# A minibinder on the surface of a UPF0102 protein

The surface covered by this 93-residue minibinder brings together a stretch of helix, parts of a β-sheet and several loops, including the tail of the target chain. The target is UPF0102 protein DCL49_03865, from an unclassified Candidatus Omnitrophota organism. All structures and binding effects described here are computed, not measured.

Target sequence: MSRYKIDLGKSSESMAAGYLEKNGYKILECNYKSRFGEIDIIATDKRTMCFVEVKSRSSCGHGLPKEAVDRHKQHKISQSALSYIKERQLMNQSCRFDVLSVLKDTNKQSQFELIKNAFELECNYSY

Starting binder: QKLFEKELKKILGKGVNILAARLEKNNVVLQFSDKNKEFIFVEMSKSKFEKFMKMLKSGKPTKEELEKLLGENSKDIKLILKLVEYIFSAKSQ

The two are predicted to dock like this:
């Protein structure tokens, strides 16, 4: 049994990383896991650290682009970002949250929509 | 001690969060969002934080006063200037 199946299972995130690199991002880490949740891609865009949520667009209207990340998910991503920053000792840094939507087209190559500053840090004091 | 958390919030404003940092054990981390919705963390030692808070009580510090506190040519001076501008912009509202 080859690893071919595994590579196909991660193609959306691999394509997302490639798209970000073509747009000047430097990928630091993929699939970061914390006790609060996951961050799909962590990258830099110039001097800003970007926590990127990758979403595949659904043919059933599932997760329309405008409301792609609900507040519960925003909170989990925010907590995970703080965890990453503390673990890697990345203070004194400008950070933001980006969303990258991947539209998988059955007839053509995939399409991308990058939304910078998609939502604000949803975190209070203390972790 | 926690006796002046309410006083600290009055000085810093509601938009600046004080975070406990596990790093170095004696550091304070302040978090705020700039006008571009990017969030910024500023870290300083507890002793510098106390001096910074005293400075803020006396009014908006000058760049020269901040440089004296932090050391000249600190990489953090730009971020702390942003924080000061944020704090005093909120107070003028």
């Amino acid at each position: 049994m080859s690893r071919y199946k595994i590579d196909l299972g991660k193609s959306s995130e691999s394509m997302a990383a490639g798209y970000l690199e073509k747009n000047g991002y430097k990928i630091l880490e993929c699939n970061y896991k914390s006790r609060f949740g996951e961050i799909d891609i962590i990258a830099t865009d110039k001097r800003t650290m970007c926590f990127v949520e990758v979403k595949s667009r659904s043919s059933c209207g599932h997760g329309l682009p405008k409301e792609a990340v609900d507040r519960h998910k925003q909170h989990k991503i925010s907590q995970s970002a703080l965890s990453y920053i503390k673990e890697r000792q990345l203070m004194n840094q400008s950070c933001r949250f980006d969303v990258l939507s991947v539209l998988k087209d059955t007839n053509k190559q995939s399409q991308f929509e990058l939304i910078k500053n998609a939502f604000e840090l949803e975190c209070n004091y203390s972790y | 001690q926690k006796l002046f958390e309410k006083e600290l919030k009055k000085i810093l404003g509601k938009g600046v969060n004080i975070l406990a940092a596990r790093l170095e054990k004696n550091n304070v981390v302040l978090q705020f969002s700039d006008k571009n919705k990017e969030f910024i963390f500023v870290e300083m030692s507890k002793s510098k934080f106390e001096k910074f808070m005293k400075m803020l009580k006396s009014g908006k510090p000058t760049k020269e006063e901040l440089e004296k506190l932090l050391g000249e040519n600190s990489k953090d001076i730009k971020l702390i200037l942003k924080l000061v501008e944020y704090i005093f912009s909120a107070k003028s509202q």

The binder's third strand lies along this surface, with backbone hydrogen bonds from its Phe39 to target Cys95 and from its Phe41 to target Asn92. Each trial makes substitutions in the incumbent, the best binder so far, and is compared with it.

## The third strand and its flanks

Trial 1. Following Glu38Arg, the binder is predicted to bind more weakly. Binder Glu38, in the third strand, packs against target Arg96 and forms a salt bridge with it. The variant has no reliable placement on the target, plausibly because an attractive pair becomes two positive charges.

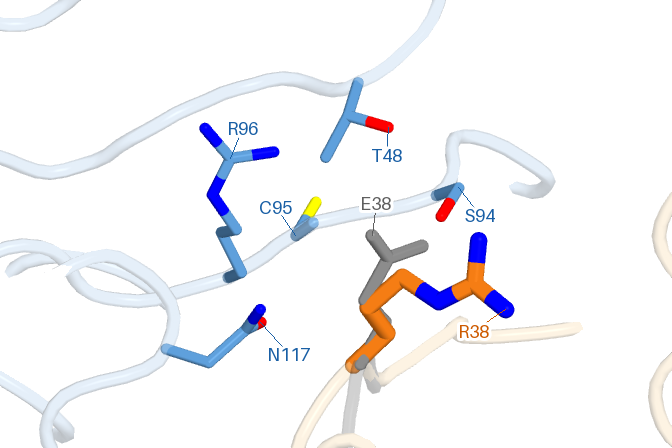
Glu38Arg near target Ser94, Arg96 and Asn117, with the old side chain gray, the new one orange and target residues blue. Here and below, any dashes link polar atoms that lie close in one sampled model; a bond that most other predictions lack is treated as absent in the text.

Trial 2. With Ala20Glu and Phe41His, the predicted interface is worse than the incumbent's. Binder Ala20, in the first strand, only grazes target Tyr127, whereas Phe41 rests on target Leu82, Ile85, Met91 and Cys95. No dependable complex emerges. Polar histidine seems ill suited to that hydrophobic patch, but the new glutamate may share the blame.

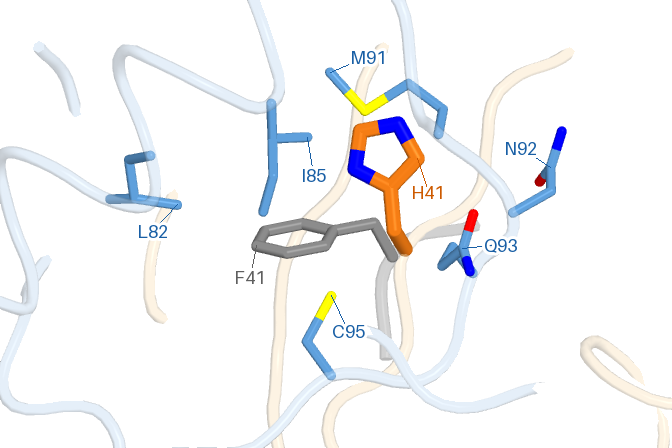
Phe41His, with the variant laid onto the earlier design's pose, near target Leu82, Ile85, Met91 and Cys95.

Trial 3. Against the target, the Asn17Lys and Asp76Leu variant is predicted to perform better, and it becomes the incumbent. Before and after, the binder's loop residue 17 just brushes target Cys123, and residue 76, in its fourth helix, just brushes target Asn92. These contacts do not explain the gain, and neither substitution can be credited alone.

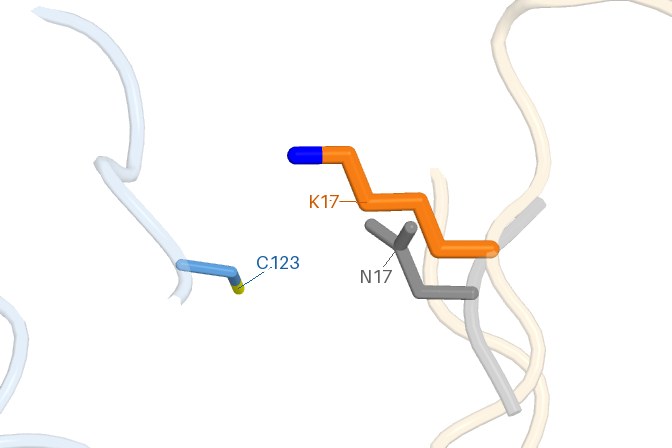
Asn17Lys beside target Cys123.

Trial 4. In terms of predicted binding, Ser33Val makes the binder inferior to the incumbent. Neither side chain at this second-strand position keeps hold of the target, but nearby binder Gln31 loses its packing on target Leu121. The effect may therefore be indirect, with the branched valine shifting its neighbors.

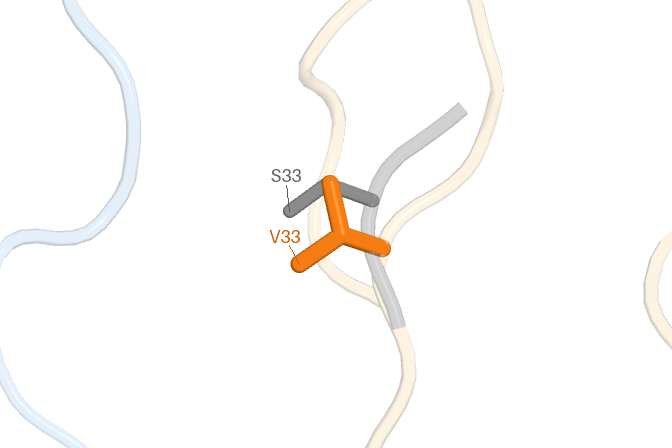
Ser33Val, with no target residue close enough to be drawn.

## The strands facing the target's helix and sheet

Trial 5. Following Phe41His and Leu76Glu, the binder is expected to bind far more weakly. In the incumbent, Phe41 covers target Leu82, Ile85 and Met91, while Leu76 lies at the fringe near target Asn92. The variant cannot be placed with confidence. Histidine at binder position 41 again accompanies a loss, which suggests a need for a nonpolar group, though again it comes with a second change.

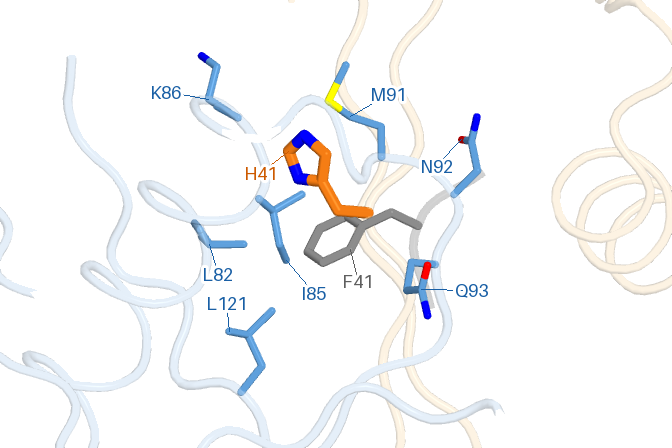
Phe41His near target Leu82, Ile85, Met91 and Asn92.

Trial 6. With Glu38Asp, Ile40Glu and Val42Ala, the modelled interface is much worse than the incumbent's. Along the binder's third strand, Glu38 hydrogen-bonds to target Ser94, Ile40 packs on that same serine, and Val42 skims target Asn92. The variant's position is uncertain. A shorter reach at 38, a new charge at 40 and the loss of strand-favoring branched residues could each contribute.

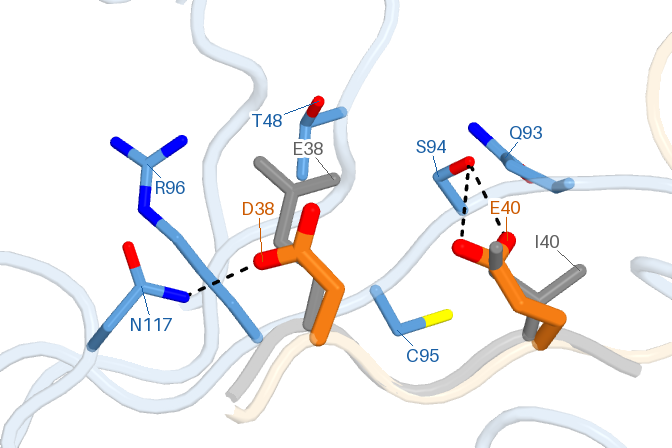
Glu38Asp and Ile40Glu near target Gln93, Ser94 and Arg96.

Trial 7. Against the target, the Gln31Ile variant is predicted to perform on par with the incumbent, which stays. In the binder's second strand, Gln31 packs on target Leu121, and isoleucine extends the contact to target Leu82 and Tyr125. Other contacts appear, including binder Leu19 on target Leu121, but binder Phe39 leaves target Phe51, and binder Glu43 and Leu79 release target Asn92. Gains and losses appear to cancel.

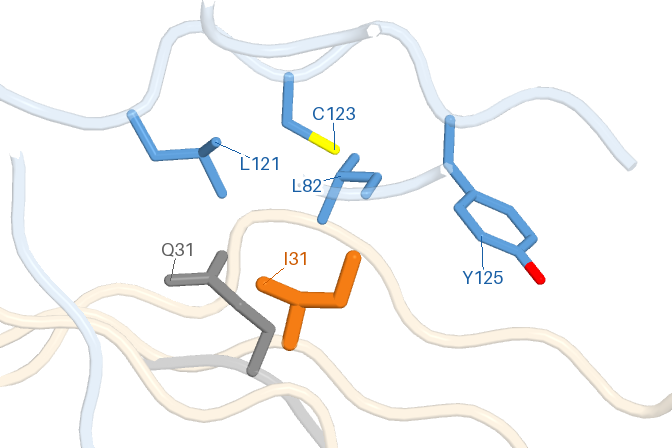
Gln31Ile among target Leu82, Leu121, Cys123 and Tyr125.

Trial 8. Phe39Tyr, Glu43Trp and Lys75Arg together presumably leave the binder far inferior in binding. Binder Phe39 sits among target Phe51, Cys95, Arg96, Phe97 and Leu121. Binder Glu43 packs on target Met91, and both it and Lys75, in the fourth helix, make hydrogen bonds with target Asn92. The variant finds no convincing pose. A hydroxyl in the largely nonpolar pocket could be costly, as could the bulky tryptophan, but the three effects are not separated.

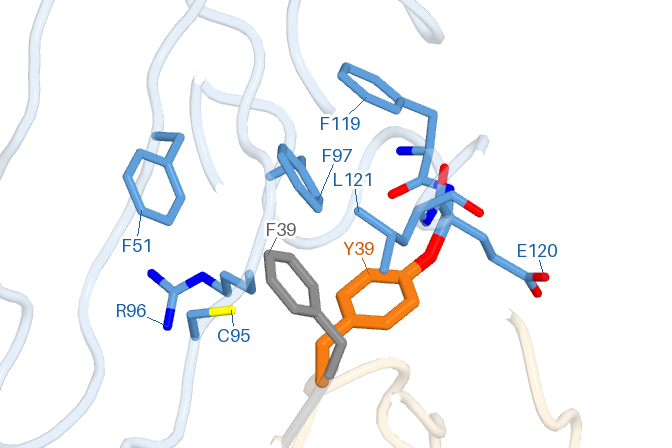
Phe39Tyr among target Phe51, Cys95, Phe97 and Leu121.

Trial 9. Following Phe41Leu, the binder is predicted to bind more strongly, and the substitution is carried forward. Leucine keeps the packing on target Ile85 and Met91 and the backbone bond to Asn92. It exchanges target Leu82 for Tyr125 and drops the backbone bond to Gln93. Binder Phe39 now reaches target Ile85, Leu19 meets target Tyr125, and Lys17 hydrogen-bonds to target Asn124. The patch apparently needs no aromatic ring, and a smaller hydrophobic group may let neighboring residues settle closer.

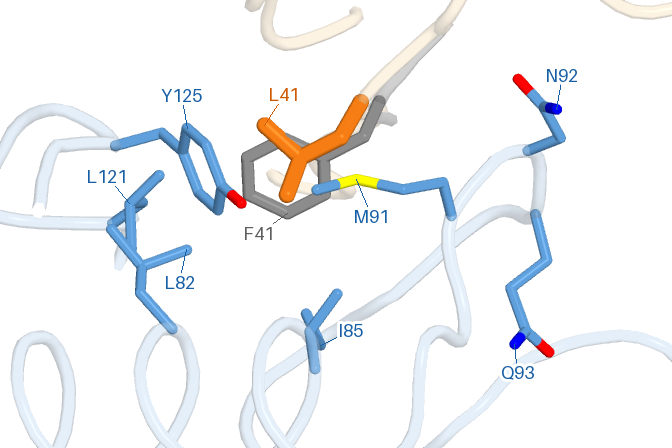
Phe41Leu near target Leu82, Ile85, Met91 and Tyr125.

Trial 10. With Lys37Arg, Phe39Leu and Ile40Val, the predicted interface is far poorer than the incumbent's. Binder Lys37, in a loop, lies on target Asn117 and Glu120, Phe39 contacts target Ile85, Cys95, Phe97 and Leu121, and Ile40 rests on target Ser94. Although each substitution is conservative, no trustworthy pose results. Leucine may underfill the pocket that holds Phe39, but this trial does not isolate it.

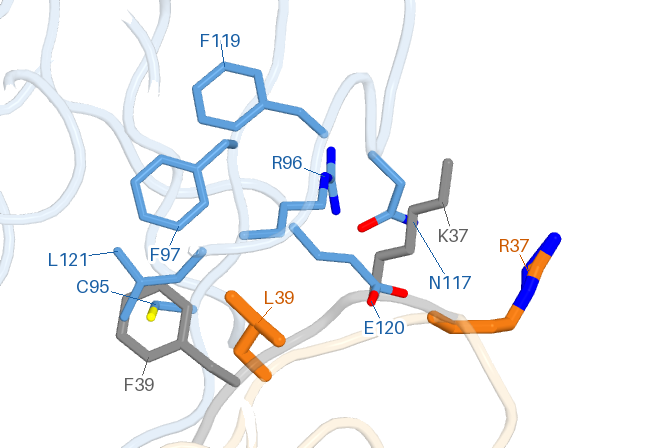
Phe39Leu and Lys37Arg near target Phe97, Asn117, Glu120 and Leu121.

Trial 11. Against the target, the Ile40His variant is expected to match the incumbent, and it is not retained. Histidine keeps the packing on target Ser94 and adds a hydrogen bond to it. Binder Lys17 trades target Asn124 for a salt bridge with Glu120, Lys37 gains target Phe119, and Leu19 loses target Tyr125. Facing a serine, binder position 40 seems able to accept a polar ring, without net benefit.

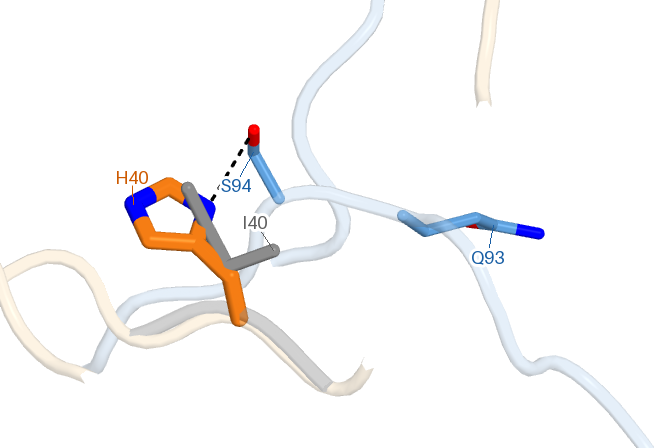
Ile40His beside target Gln93 and Ser94.

## The rim and the central pocket

Trial 12. In terms of binding, Lys75Arg presumably makes the binder inferior to the incumbent. Binder Lys75 scarcely meets target Asn92, whereas arginine packs against target Arg47, bringing like charges together. Repulsion may contribute, but a similar approach by binder Lys78 disappears at the same time, so charge is an uncertain explanation. Binder Lys17 also loses its hydrogen bond to target Asn124, and new packing by Ile40 and Lys37 evidently does not compensate.

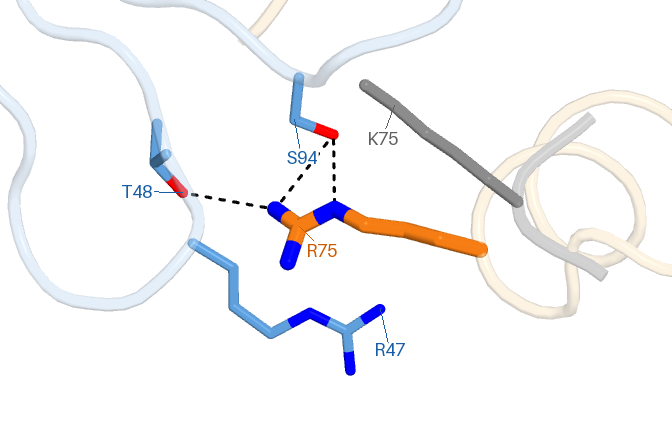
Lys75Arg, with the old binder laid onto the new pose, near target Arg47, Thr48 and Ser94.

Trial 13. Following Phe39Glu, the binder is predicted to bind much more weakly. The ring that packs on target Ile85, Cys95, Phe97 and Leu121 gives way to a carboxylate, and the complex can no longer be modelled confidently. This substitution tests the position alone. The pocket probably demands a large nonpolar group, a reading that also fits the tyrosine and leucine variants.

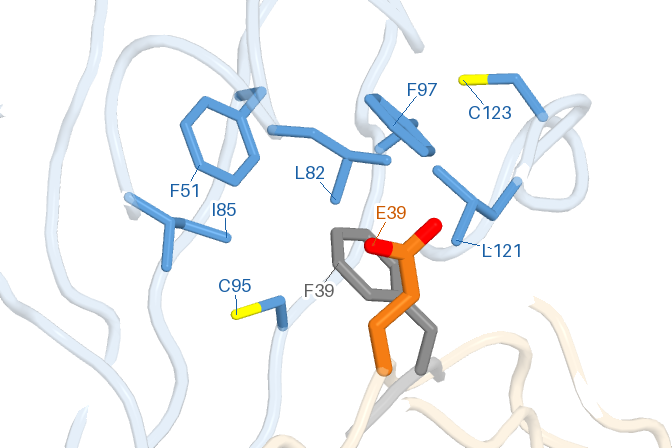
Phe39Glu, with the variant laid onto the earlier design's pose, among target Ile85, Cys95, Phe97 and Leu121.

Trial 14. With Arg22Pro, the interface is likely about equal to that of the incumbent, which remains. Binder Arg22, in the first strand, lightly touches target Lys86 and Tyr127, while proline makes no lasting contact. Binder Gln31 loses its hydrogen bonds to the backbone of the target's tail, but Ala21 gains target Tyr125 and Lys37 gains target Phe119. This edge seems able to rearrange at little cost.

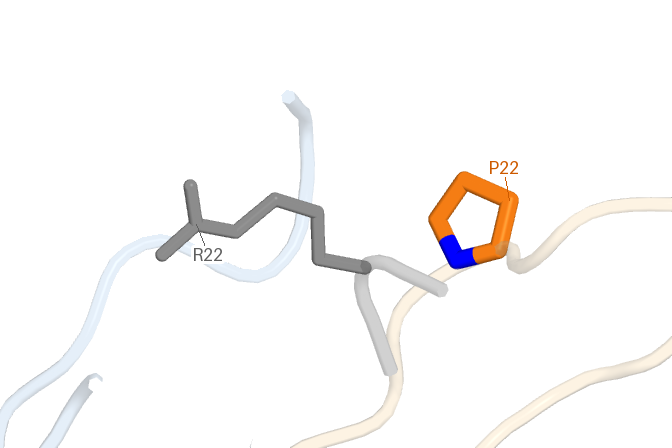
Arg22Pro, with the old binder laid onto the new pose and no target residue close enough to be drawn.

Trial 15. Against the target, the variant with Gln31Ile, Lys37Arg and Leu79Val is predicted to outperform the incumbent, and all three are carried forward. Binder Ile31 gives up glutamine's hydrogen bonds to the target's tail and packs on target Leu82 as well as Leu121. Arg37 keeps lysine's packing, adds target Phe119 and hydrogen-bonds to the backbone of target Asn117 and Ala118, a role suited to its several donor groups. Val79, in the fourth helix, retains target Asn92 but loses Gln93.

Salt bridges also form from binder Lys17 to target Glu120 and from binder Glu24 to target Lys86. No single substitution can claim the gain: Gln31Ile alone is neutral in an earlier background, and Lys37Arg is also part of the much weaker variant of trial 10.

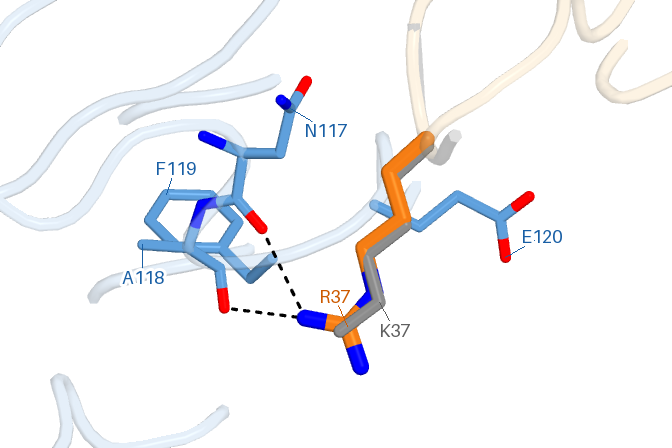
Lys37Arg beside target Asn117, Ala118, Phe119 and Glu120.

## The edges at target Lys86 and Arg47

Trial 16. In terms of predicted binding, Glu43Lys leaves the binder inferior to the incumbent. Binder Glu43, in the third strand, now forms a salt bridge with target Lys86, whereas lysine merely grazes target Met91 and Asn92. Binder Glu24 loses its own bridge to Lys86, and Leu41 slips off target Ile85. The charge reversal seems to loosen this whole side of the interface.

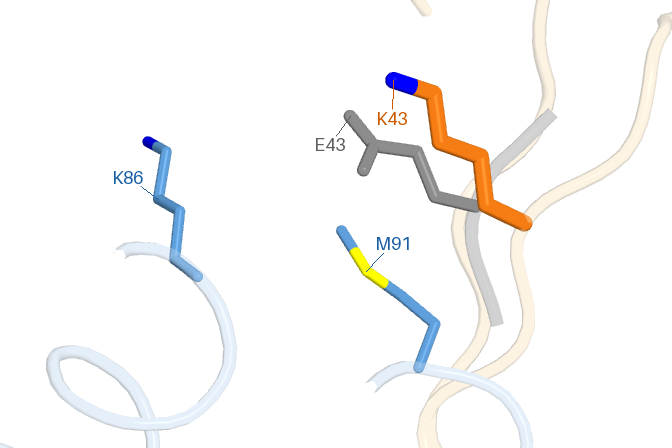
Glu43Lys near target Lys86 and Met91.

Trial 17. Following Leu19Ala, Glu43Lys and Lys75Arg, the binder is expected to bind far more weakly. In the binder's first strand, Ala19 still touches target Leu121, though with a smaller side chain. Lys43 packs on target Met91, both salt bridges to target Lys86 vanish, and Arg75, like the lysine before it, only skims target Asn92. Glu43Lys and Lys75Arg are each unfavorable alone, so the loss cannot be assigned to the alanine.

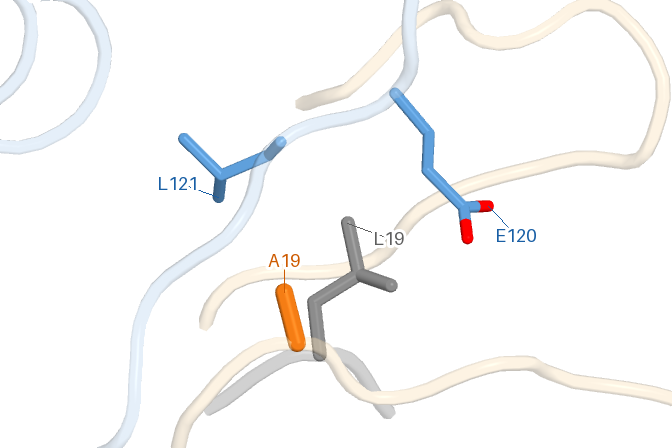
Leu19Ala near target Glu120 and Leu121.

Trial 18. With Lys78Glu, the predicted interface is far worse than the incumbent's. Binder Lys78, in the fourth helix, sits close to the like charge of target Arg47. Glutamate turns this into a salt bridge, and binder Ile40 gains packing on target Ser94. These apparently favorable contacts do not account for the result.

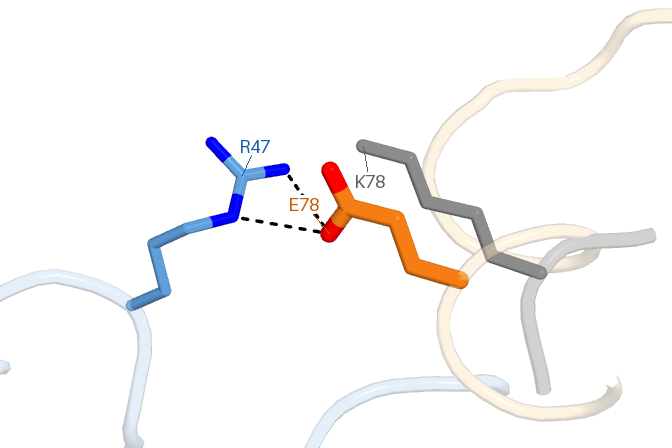
Lys78Glu beside target Arg47.

## The interface as a whole

The best design is that of trial 15, which carries Asn17Lys, Gln31Ile, Lys37Arg, Phe41Leu, Asp76Leu and Leu79Val. It is predicted to bind far better than the starting binder, with a confidently modelled interface.

Final binder: QKLFEKELKKILGKGVKILAARLEKNNVVLIFSDKNREFILVEMSKSKFEKFMKMLKSGKPTKEELEKLLGENSKLIKVILKLVEYIFSAKSQ

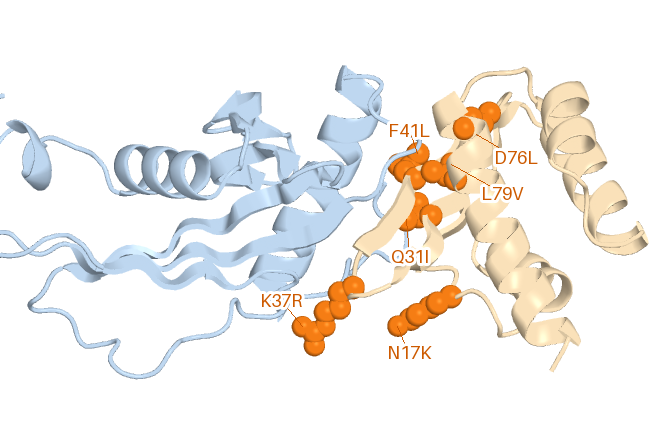
The final complex, with the target pale blue, the binder pale orange and side chains that differ from the start as orange spheres.

The predictions favor a binder strand that pairs its backbone with target Cys95 and Asn92 and presents two hydrophobic side chains. Binder position 39 is best served by phenylalanine, against target Ile85, Phe97 and Leu121. Position 41, over target Ile85 and Met91, prefers leucine to phenylalanine, while position 40 tolerates isoleucine or histidine.

Around this core, the models favor glutamate at binder position 38, near target Ser94 and Arg96, and at 43, opposite target Lys86. Lys17, Ile31, Arg37, Leu76 and Val79 belong to the best binder, but are favored only in combination.

The predictions argue against polar groups at binder positions 39 and 41, positive charges at 38 and 43, valine at 33, and replacing the lysines at 75 and 78 with arginine and glutamate, respectively. Near target Arg47, even a newly modelled salt bridge is no assurance of better predicted binding.